Client: The target is the HTH-type transcriptional regulator CueR from Vibrio cholerae serotype O1.

Target sequence: MNISQIAKLTSLTAKSIRLYEEKGLIIPPLRSESGYRTYTQQHVDDLLLIARCRRVGFSLDECKAMLTLANDPNRTSAAVRARAQEKWQEISRKLSELTMIKQQLEEWIASCPGDQGSDCPIIEQLKGHCCSNNKTKTP

Starting minibinder: GPDIEKVKNLSEEEKKKVGFDIAKKDFKAYKKNPKAAEKIKKDAKYFIKVFEGNPEIAAAYKEFLILLENKSKFKEIDDAFDDVVGELQ

A model of the two together, with the target as the first chain:
Amino acid sequence: MNISQIAKLTSLTAKSIRLYEEKGLIIPPLRSESGYRTYTQQHVDDLLLIARCRRVGFSLDECKAMLTLANDPNRTSAAVRARAQEKWQEISRKLSELTMIKQQLEEWIASCPGDQGSDCPIIEQLKGHCCSNNKTKTP
Amino acid sequence: GPDIEKVKNLSEEEKKKVGFDIAKKDFKAYKKNPKAAEKIKKDAKYFIKVFEGNPEIAAAYKEFLILLENKSKFKEIDDAFDDVVGELQ
């Protein structure tokens, strides 16, 4: 199959597929007699795995490692689980950070009168004119 | 190249087949002698007109032609050839 066909099957752009080849994530495709790239079902399977890993937040290097494990018949479920746990911990930390940011915004919104006046506690906090507790400096 | 009005009157599938066969032959020749790129450029211009009603195919040929005219790096021309072939199949 050609680049356009595999791009449709994987829901990836041609640019992404060629980038993954350049980065060594997939085996370079064979060339037709006229010189265009020809892809196999193995390329489809590997690209779909890469796309799913990318959606979960794996880096390209992490996707390469996961693809190596996925294609290794001697892989252990422990090795795969460990990588998933590491990503889960990373995502959990980011979720906590976003939750704290959301809570800060809720406090600011609740404290601002939201009227036509120029007095706004949000602006005072952003300028560093904190009126009370500074949660970012607690030990 | 072929008479443009006769090719333009073919079915879309027939136009793609003619374009595909010529693109393969032209790129094979271009790879052997990149400095003699006049035929591949001429044929790309021809098929832009043939496919003026198909924006995706015409855009692939236009990008390919621009890269050929600019004497761009072979990798860019090679990637653009893949894109032309992909739109024709």

All structures and binding effects discussed here are predicted by computation, not measured at the bench.

What does alanine in place of Lys24, in the binder's second helix, do?

Consultant: It underperforms in silico, so the starting design remains the current lead. Neither version can be placed reliably on the target, which leaves no contacts to explain the result.

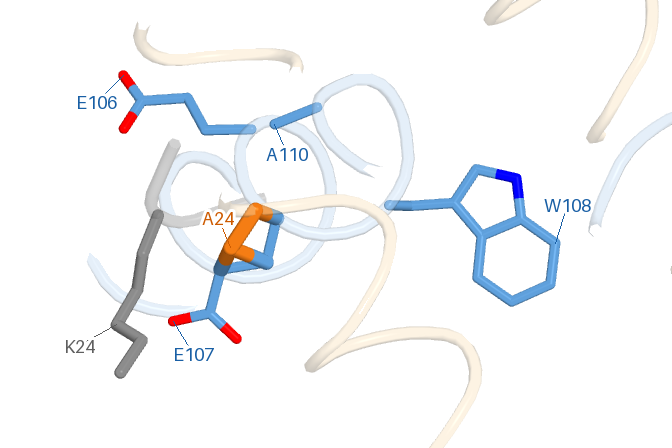
Alanine (orange) in place of Lys24 (gray), with the old binder laid onto the new pose and target Glu106, Glu107, Trp108 and Ala110 in blue. The close-ups each come from a single predicted structure, whose polar contacts are dashed; the discussion ignores those that don't recur across predictions.

Client: How about leucine in place of Val85, in the fifth helix?

Consultant: The predicted effect is negative, and valine stays. Leucine is the larger hydrophobic residue, but with both poses uncertain I cannot blame crowding.

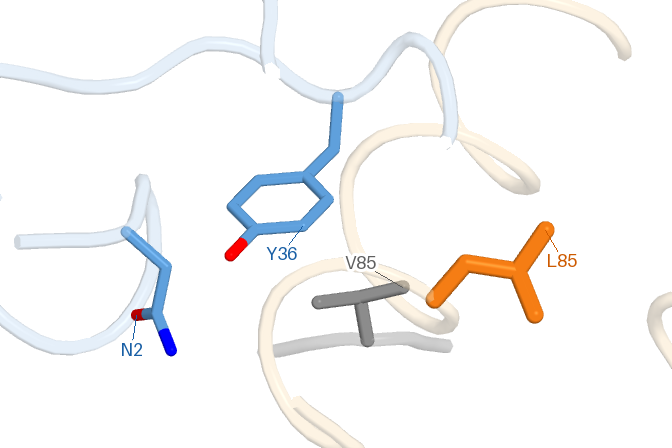
Leucine in place of Val85, with target Asn2 and Tyr36.

Client: And histidine in place of Lys28 in the second helix, with serine in place of Gly86 in the fifth?

Consultant: The pair is computed to be unfavorable and is dropped. There is still no dependable picture of the complex, and the two effects cannot be separated.

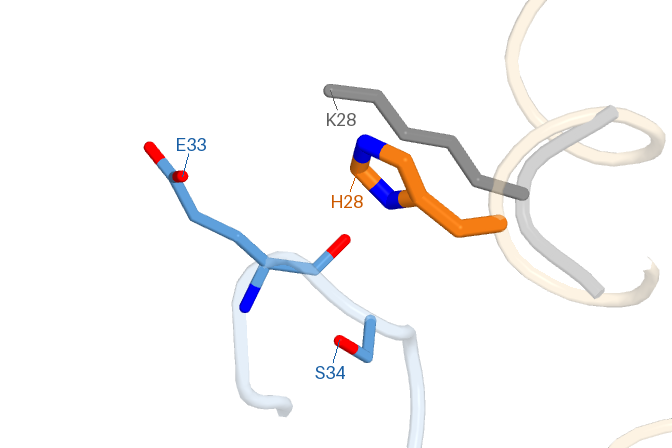
Histidine in place of Lys28, with target Glu33 and Ser34.

Client: What happens with leucine in place of Glu87, in the fifth helix?

Consultant: This variant outperforms the start in silico and becomes the current lead. The binder now takes a well-defined position, although its Leu87 only grazes target Ser4. So small a contact hardly explains the gain; removing a negative charge or steadying the helix may contribute.

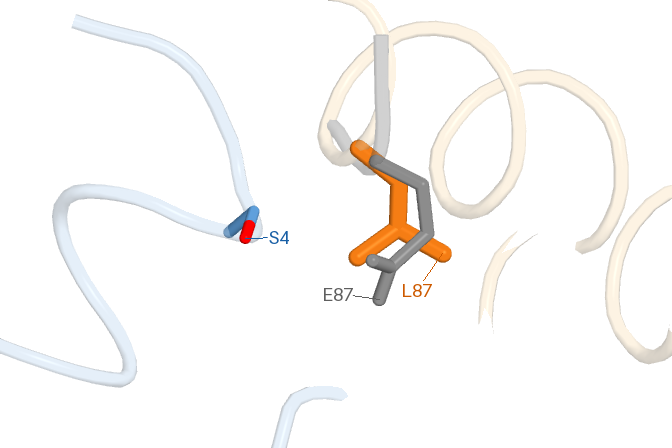
Leucine in place of Glu87, with target Ser4.

Client: On that background, what about lysine in place of Asp83, in the same helix?

Consultant: The predicted effect is strongly negative. In the current lead, Asp83 forms a salt bridge with Arg18 on a target helix, whereas the variant has no reliable pose. Reversing the charge plausibly trades attraction for repulsion. Aspartate stays.

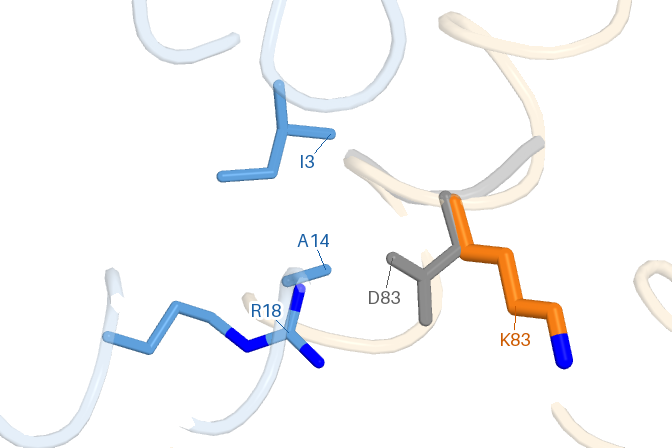
Lysine in place of Asp83, with target Ile3, Ala14 and Arg18.

Client: And glutamate in place of Ile4, in the first helix?

Consultant: It is computed to be about neutral and is not kept. Neither residue makes lasting contact with the target. Elsewhere, the hydrogen bond from binder Gln89 to target Tyr36 disappears, at no evident cost.

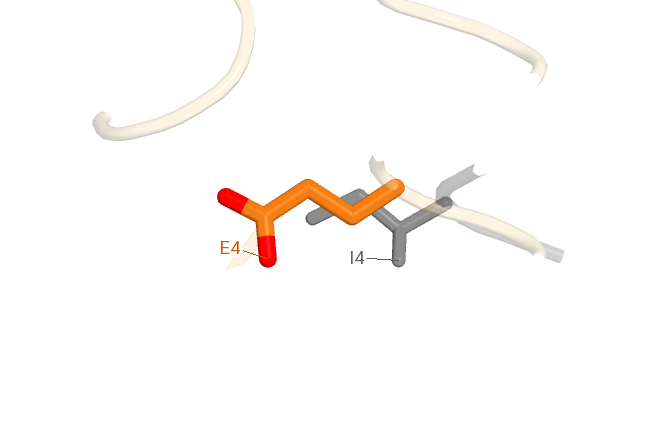
Glutamate in place of Ile4, with no target residue near enough to draw.

Client: What about glycine in place of Asp79 together with isoleucine in place of Asp82, both in the fifth helix?

Consultant: That variant underperforms badly in silico and is set aside. In the current lead, Asp79 rests against target Arg18 and forms salt bridges with it and Arg37. Binder Asp82 lies against the target's loop residues Tyr36 and Arg37, pairing with the arginine's charge and hydrogen bonding to its backbone. Without these carboxylates the placement becomes uncertain. Glycine may also loosen the helix, but neither change can be blamed alone.

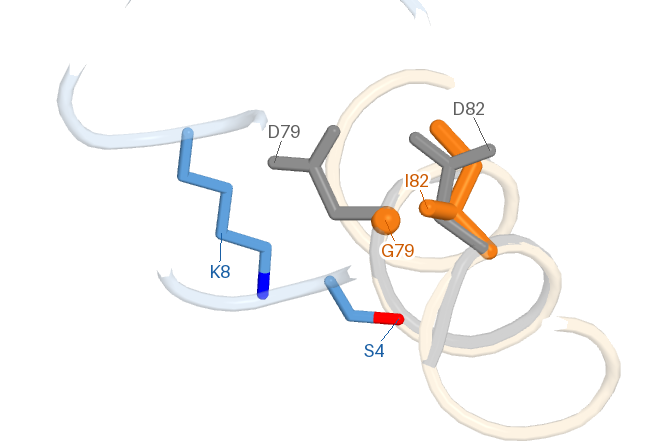
Isoleucine in place of Asp82 and glycine in place of Asp79, with the old binder laid onto the new pose and target Ser4 and Lys8.

Client: How does glutamate in place of Asp83 fare?

Consultant: It is computed to be highly unfavorable, so Asp83 stays again. The charge is preserved, yet the binder no longer docks convincingly. Since both lysine and glutamate do poorly, I infer that the salt bridge to target Arg18 depends on aspartate's short reach, and that charge alone is not enough.

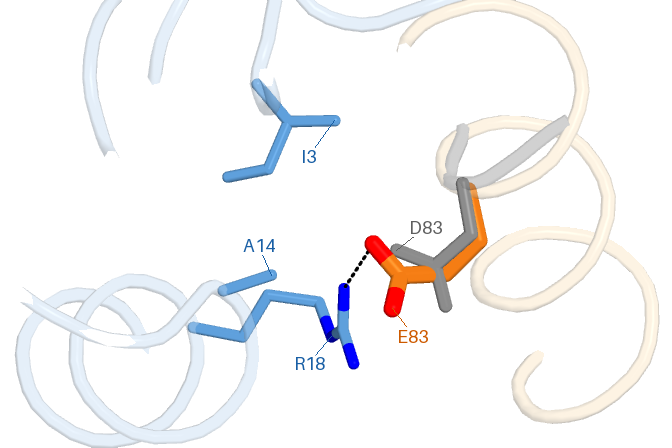
Glutamate in place of Asp83, with target Ile3, Ala14 and Arg18.

Client: And arginine in place of Gln89, at the binder's tail?

Consultant: The predicted effect is large and negative, and glutamine is retained. Gln89 hydrogen bonds to Asn2 and Tyr36 in the target's loops, while the arginine variant has no trustworthy pose. A compact amide can both donate and accept hydrogen bonds, which may suit this spot better than a long, charged donor.

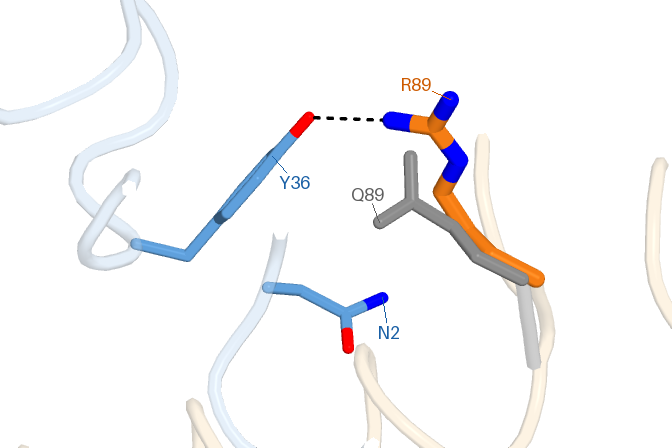
Arginine in place of Gln89, with target Asn2 and Tyr36.

Client: What does leucine in place of Phe20, in the second helix, do?

Consultant: It underperforms the current lead in silico and is dropped. Phe20 sits against target Tyr36, and with leucine the arrangement is unclear. A broad aromatic ring probably covers the tyrosine better than a smaller, branched side chain.

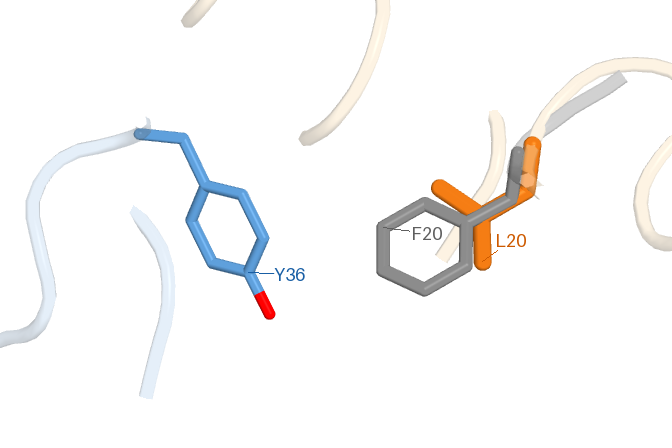
Leucine in place of Phe20, with target Tyr36.

Client: What about valine in place of Lys24, along with lysine in place of Ile66 in the fourth helix?

Consultant: Together they are computed to be highly favorable, and both enter the current lead. Val24 nestles against target Ser34, as the lysine did, and position 66 has no persistent target contact before or after. Binder Lys31 even loses a hydrogen bond to the Ser34 backbone. The contacts therefore do not explain the gain, and neither change can take sole credit.

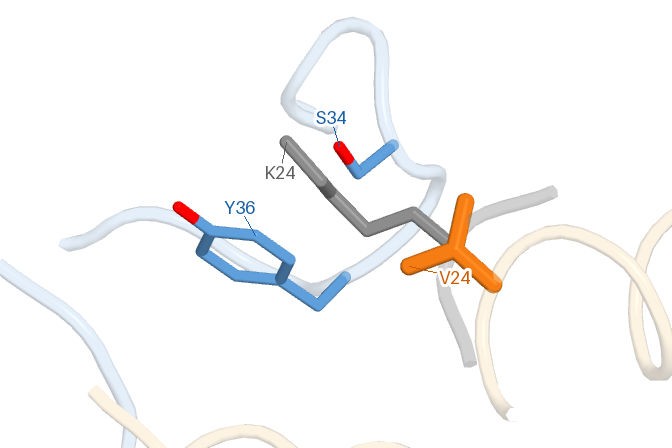
Valine in place of Lys24, with target Ser34 and Tyr36.

Client: And tyrosine in place of Asp79?

Consultant: The predicted effect is positive, making this the current lead. The aspartate's salt bridges to target Arg18 and Arg37 go, but Tyr79 keeps the backbone hydrogen bond and packing with Arg18. It also lies against Arg37 and hydrogen bonds to target Glu22.

Nearby, binder Asp78 gains a salt bridge with Arg37, while binder Lys75 pairs with Glu22 and is no longer close to Arg37's like charge. Aromatic rings suit arginine's flat end group, so the gain may reflect added packing along with better charge pairing.

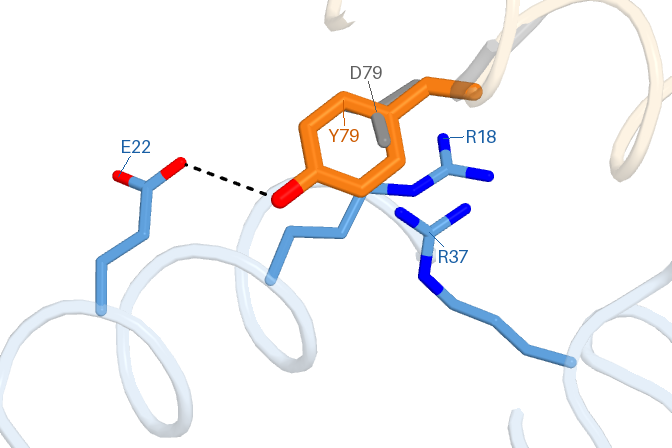
Tyrosine in place of Asp79, with target Arg18, Glu22 and Arg37.

Client: How about leucine in place of Lys75, a helical turn away?

Consultant: In silico it makes little difference, so lysine stays. The salt bridge with target Glu22 gives way to glancing contact with Glu22 and Arg37. That suggests the bridge adds little by itself, as is common for charge pairs exposed to water.

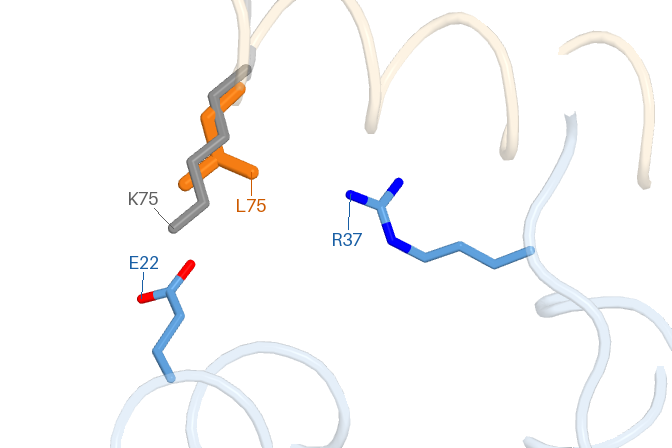
Leucine in place of Lys75, with target Glu22 and Arg37.

Client: What about aspartate in place of Tyr79, with glutamine in place of Asp82?

Consultant: This variant underperforms by a wide margin in silico, and neither change is kept. It gives up the tyrosine's contacts and the charge that pairs binder Asp82 with target Arg37, and no clear pose remains. Aspartate at 79 is compatible with a defined pose in earlier designs, so I suspect the loss of Asp82, though no variant isolates it.

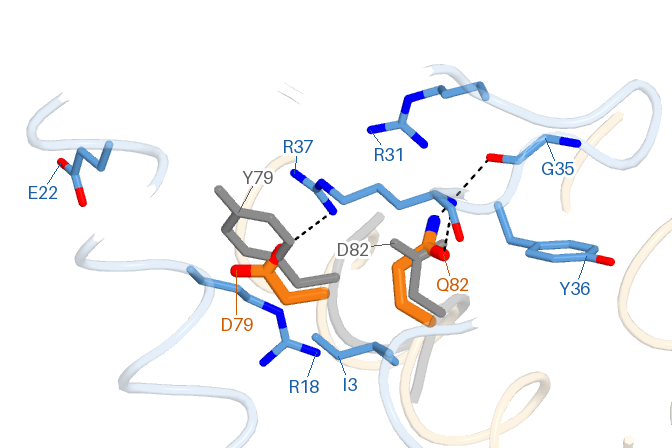
Glutamine in place of Asp82 and aspartate in place of Tyr79, with target residues including Arg18, Glu22, Tyr36 and Arg37.

Client: And serine in place of Leu87, with asparagine in place of Gln89?

Consultant: The predicted effect is slightly negative, so the current lead stands. Ser87 skims target Ser4 much as leucine does. Gln89 hydrogen bonds to target Asn2 and Tyr36 and leans on that tyrosine, whereas Asn89 only brushes Asn2, Gln5 and Tyr36. The shorter amide may not reach far enough, although serine could share the blame.

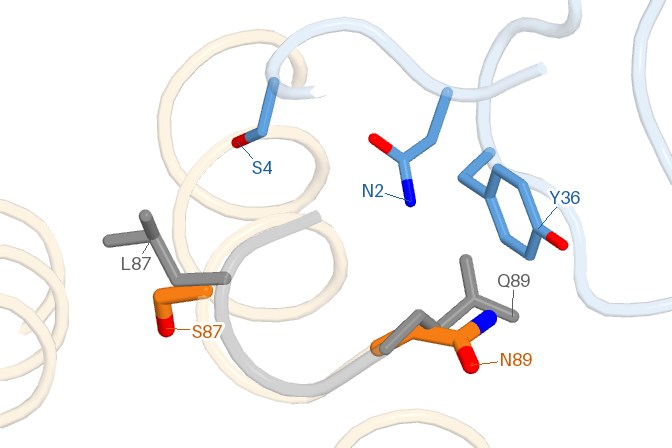
Asparagine in place of Gln89 and serine in place of Leu87, with target Asn2, Ser4 and Tyr36.

Client: Which design comes out best overall?

Consultant: The one with leucine in place of Glu87, valine in place of Lys24, lysine in place of Ile66 and tyrosine in place of Asp79. It far outperforms the start in silico, and its interface is predicted with confidence.

Its sequence: GPDIEKVKNLSEEEKKKVGFDIAVKDFKAYKKNPKAAEKIKKDAKYFIKVFEGNPEIAAAYKEFLKLLENKSKFKEIDYAFDDVVGLLQ

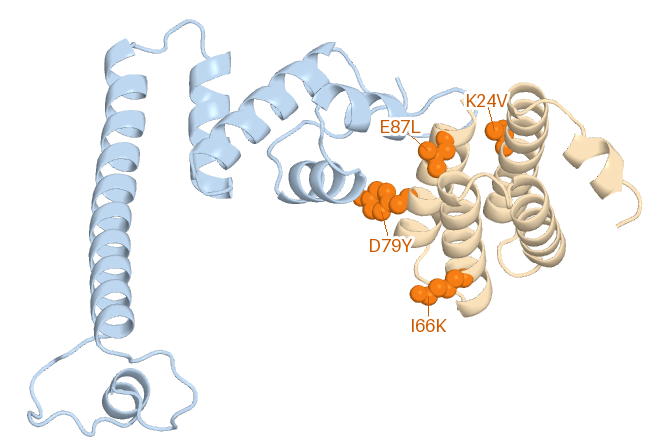
The whole final complex, with the target pale blue, the binder pale orange and side chains that differ from the start as orange spheres.

Client: So what does this target want from a binder?

Consultant: The predictions favor a fifth helix that meets the target's arginines with short acids and an aromatic ring. Binder Asp83 pairs with Arg18, Asp82 with Arg37, and Asp78 with Arg31 and Arg37. At binder position 79 they prefer tyrosine to another acid, its ring lying against target Arg18 and Arg37 while it hydrogen bonds to Glu22.

They also favor surrounding target Tyr36 with the binder's aromatic Phe20 and Phe81, compact Val85, and Gln89, which hydrogen bonds to both Tyr36 and Asn2. Binder Val24 sits against target Ser34, though its benefit is seen only together with Lys66. Leucine is preferred to glutamate at 87, while positions 4 and 75 tolerate the changes tried.

To preserve predicted binding, avoid lengthening Asp83 or reversing its charge, trading Phe20's ring for leucine, or putting arginine at 89. Be wary of replacing Asp82 too, since both variants lacking it fare much worse, albeit alongside a change at 79.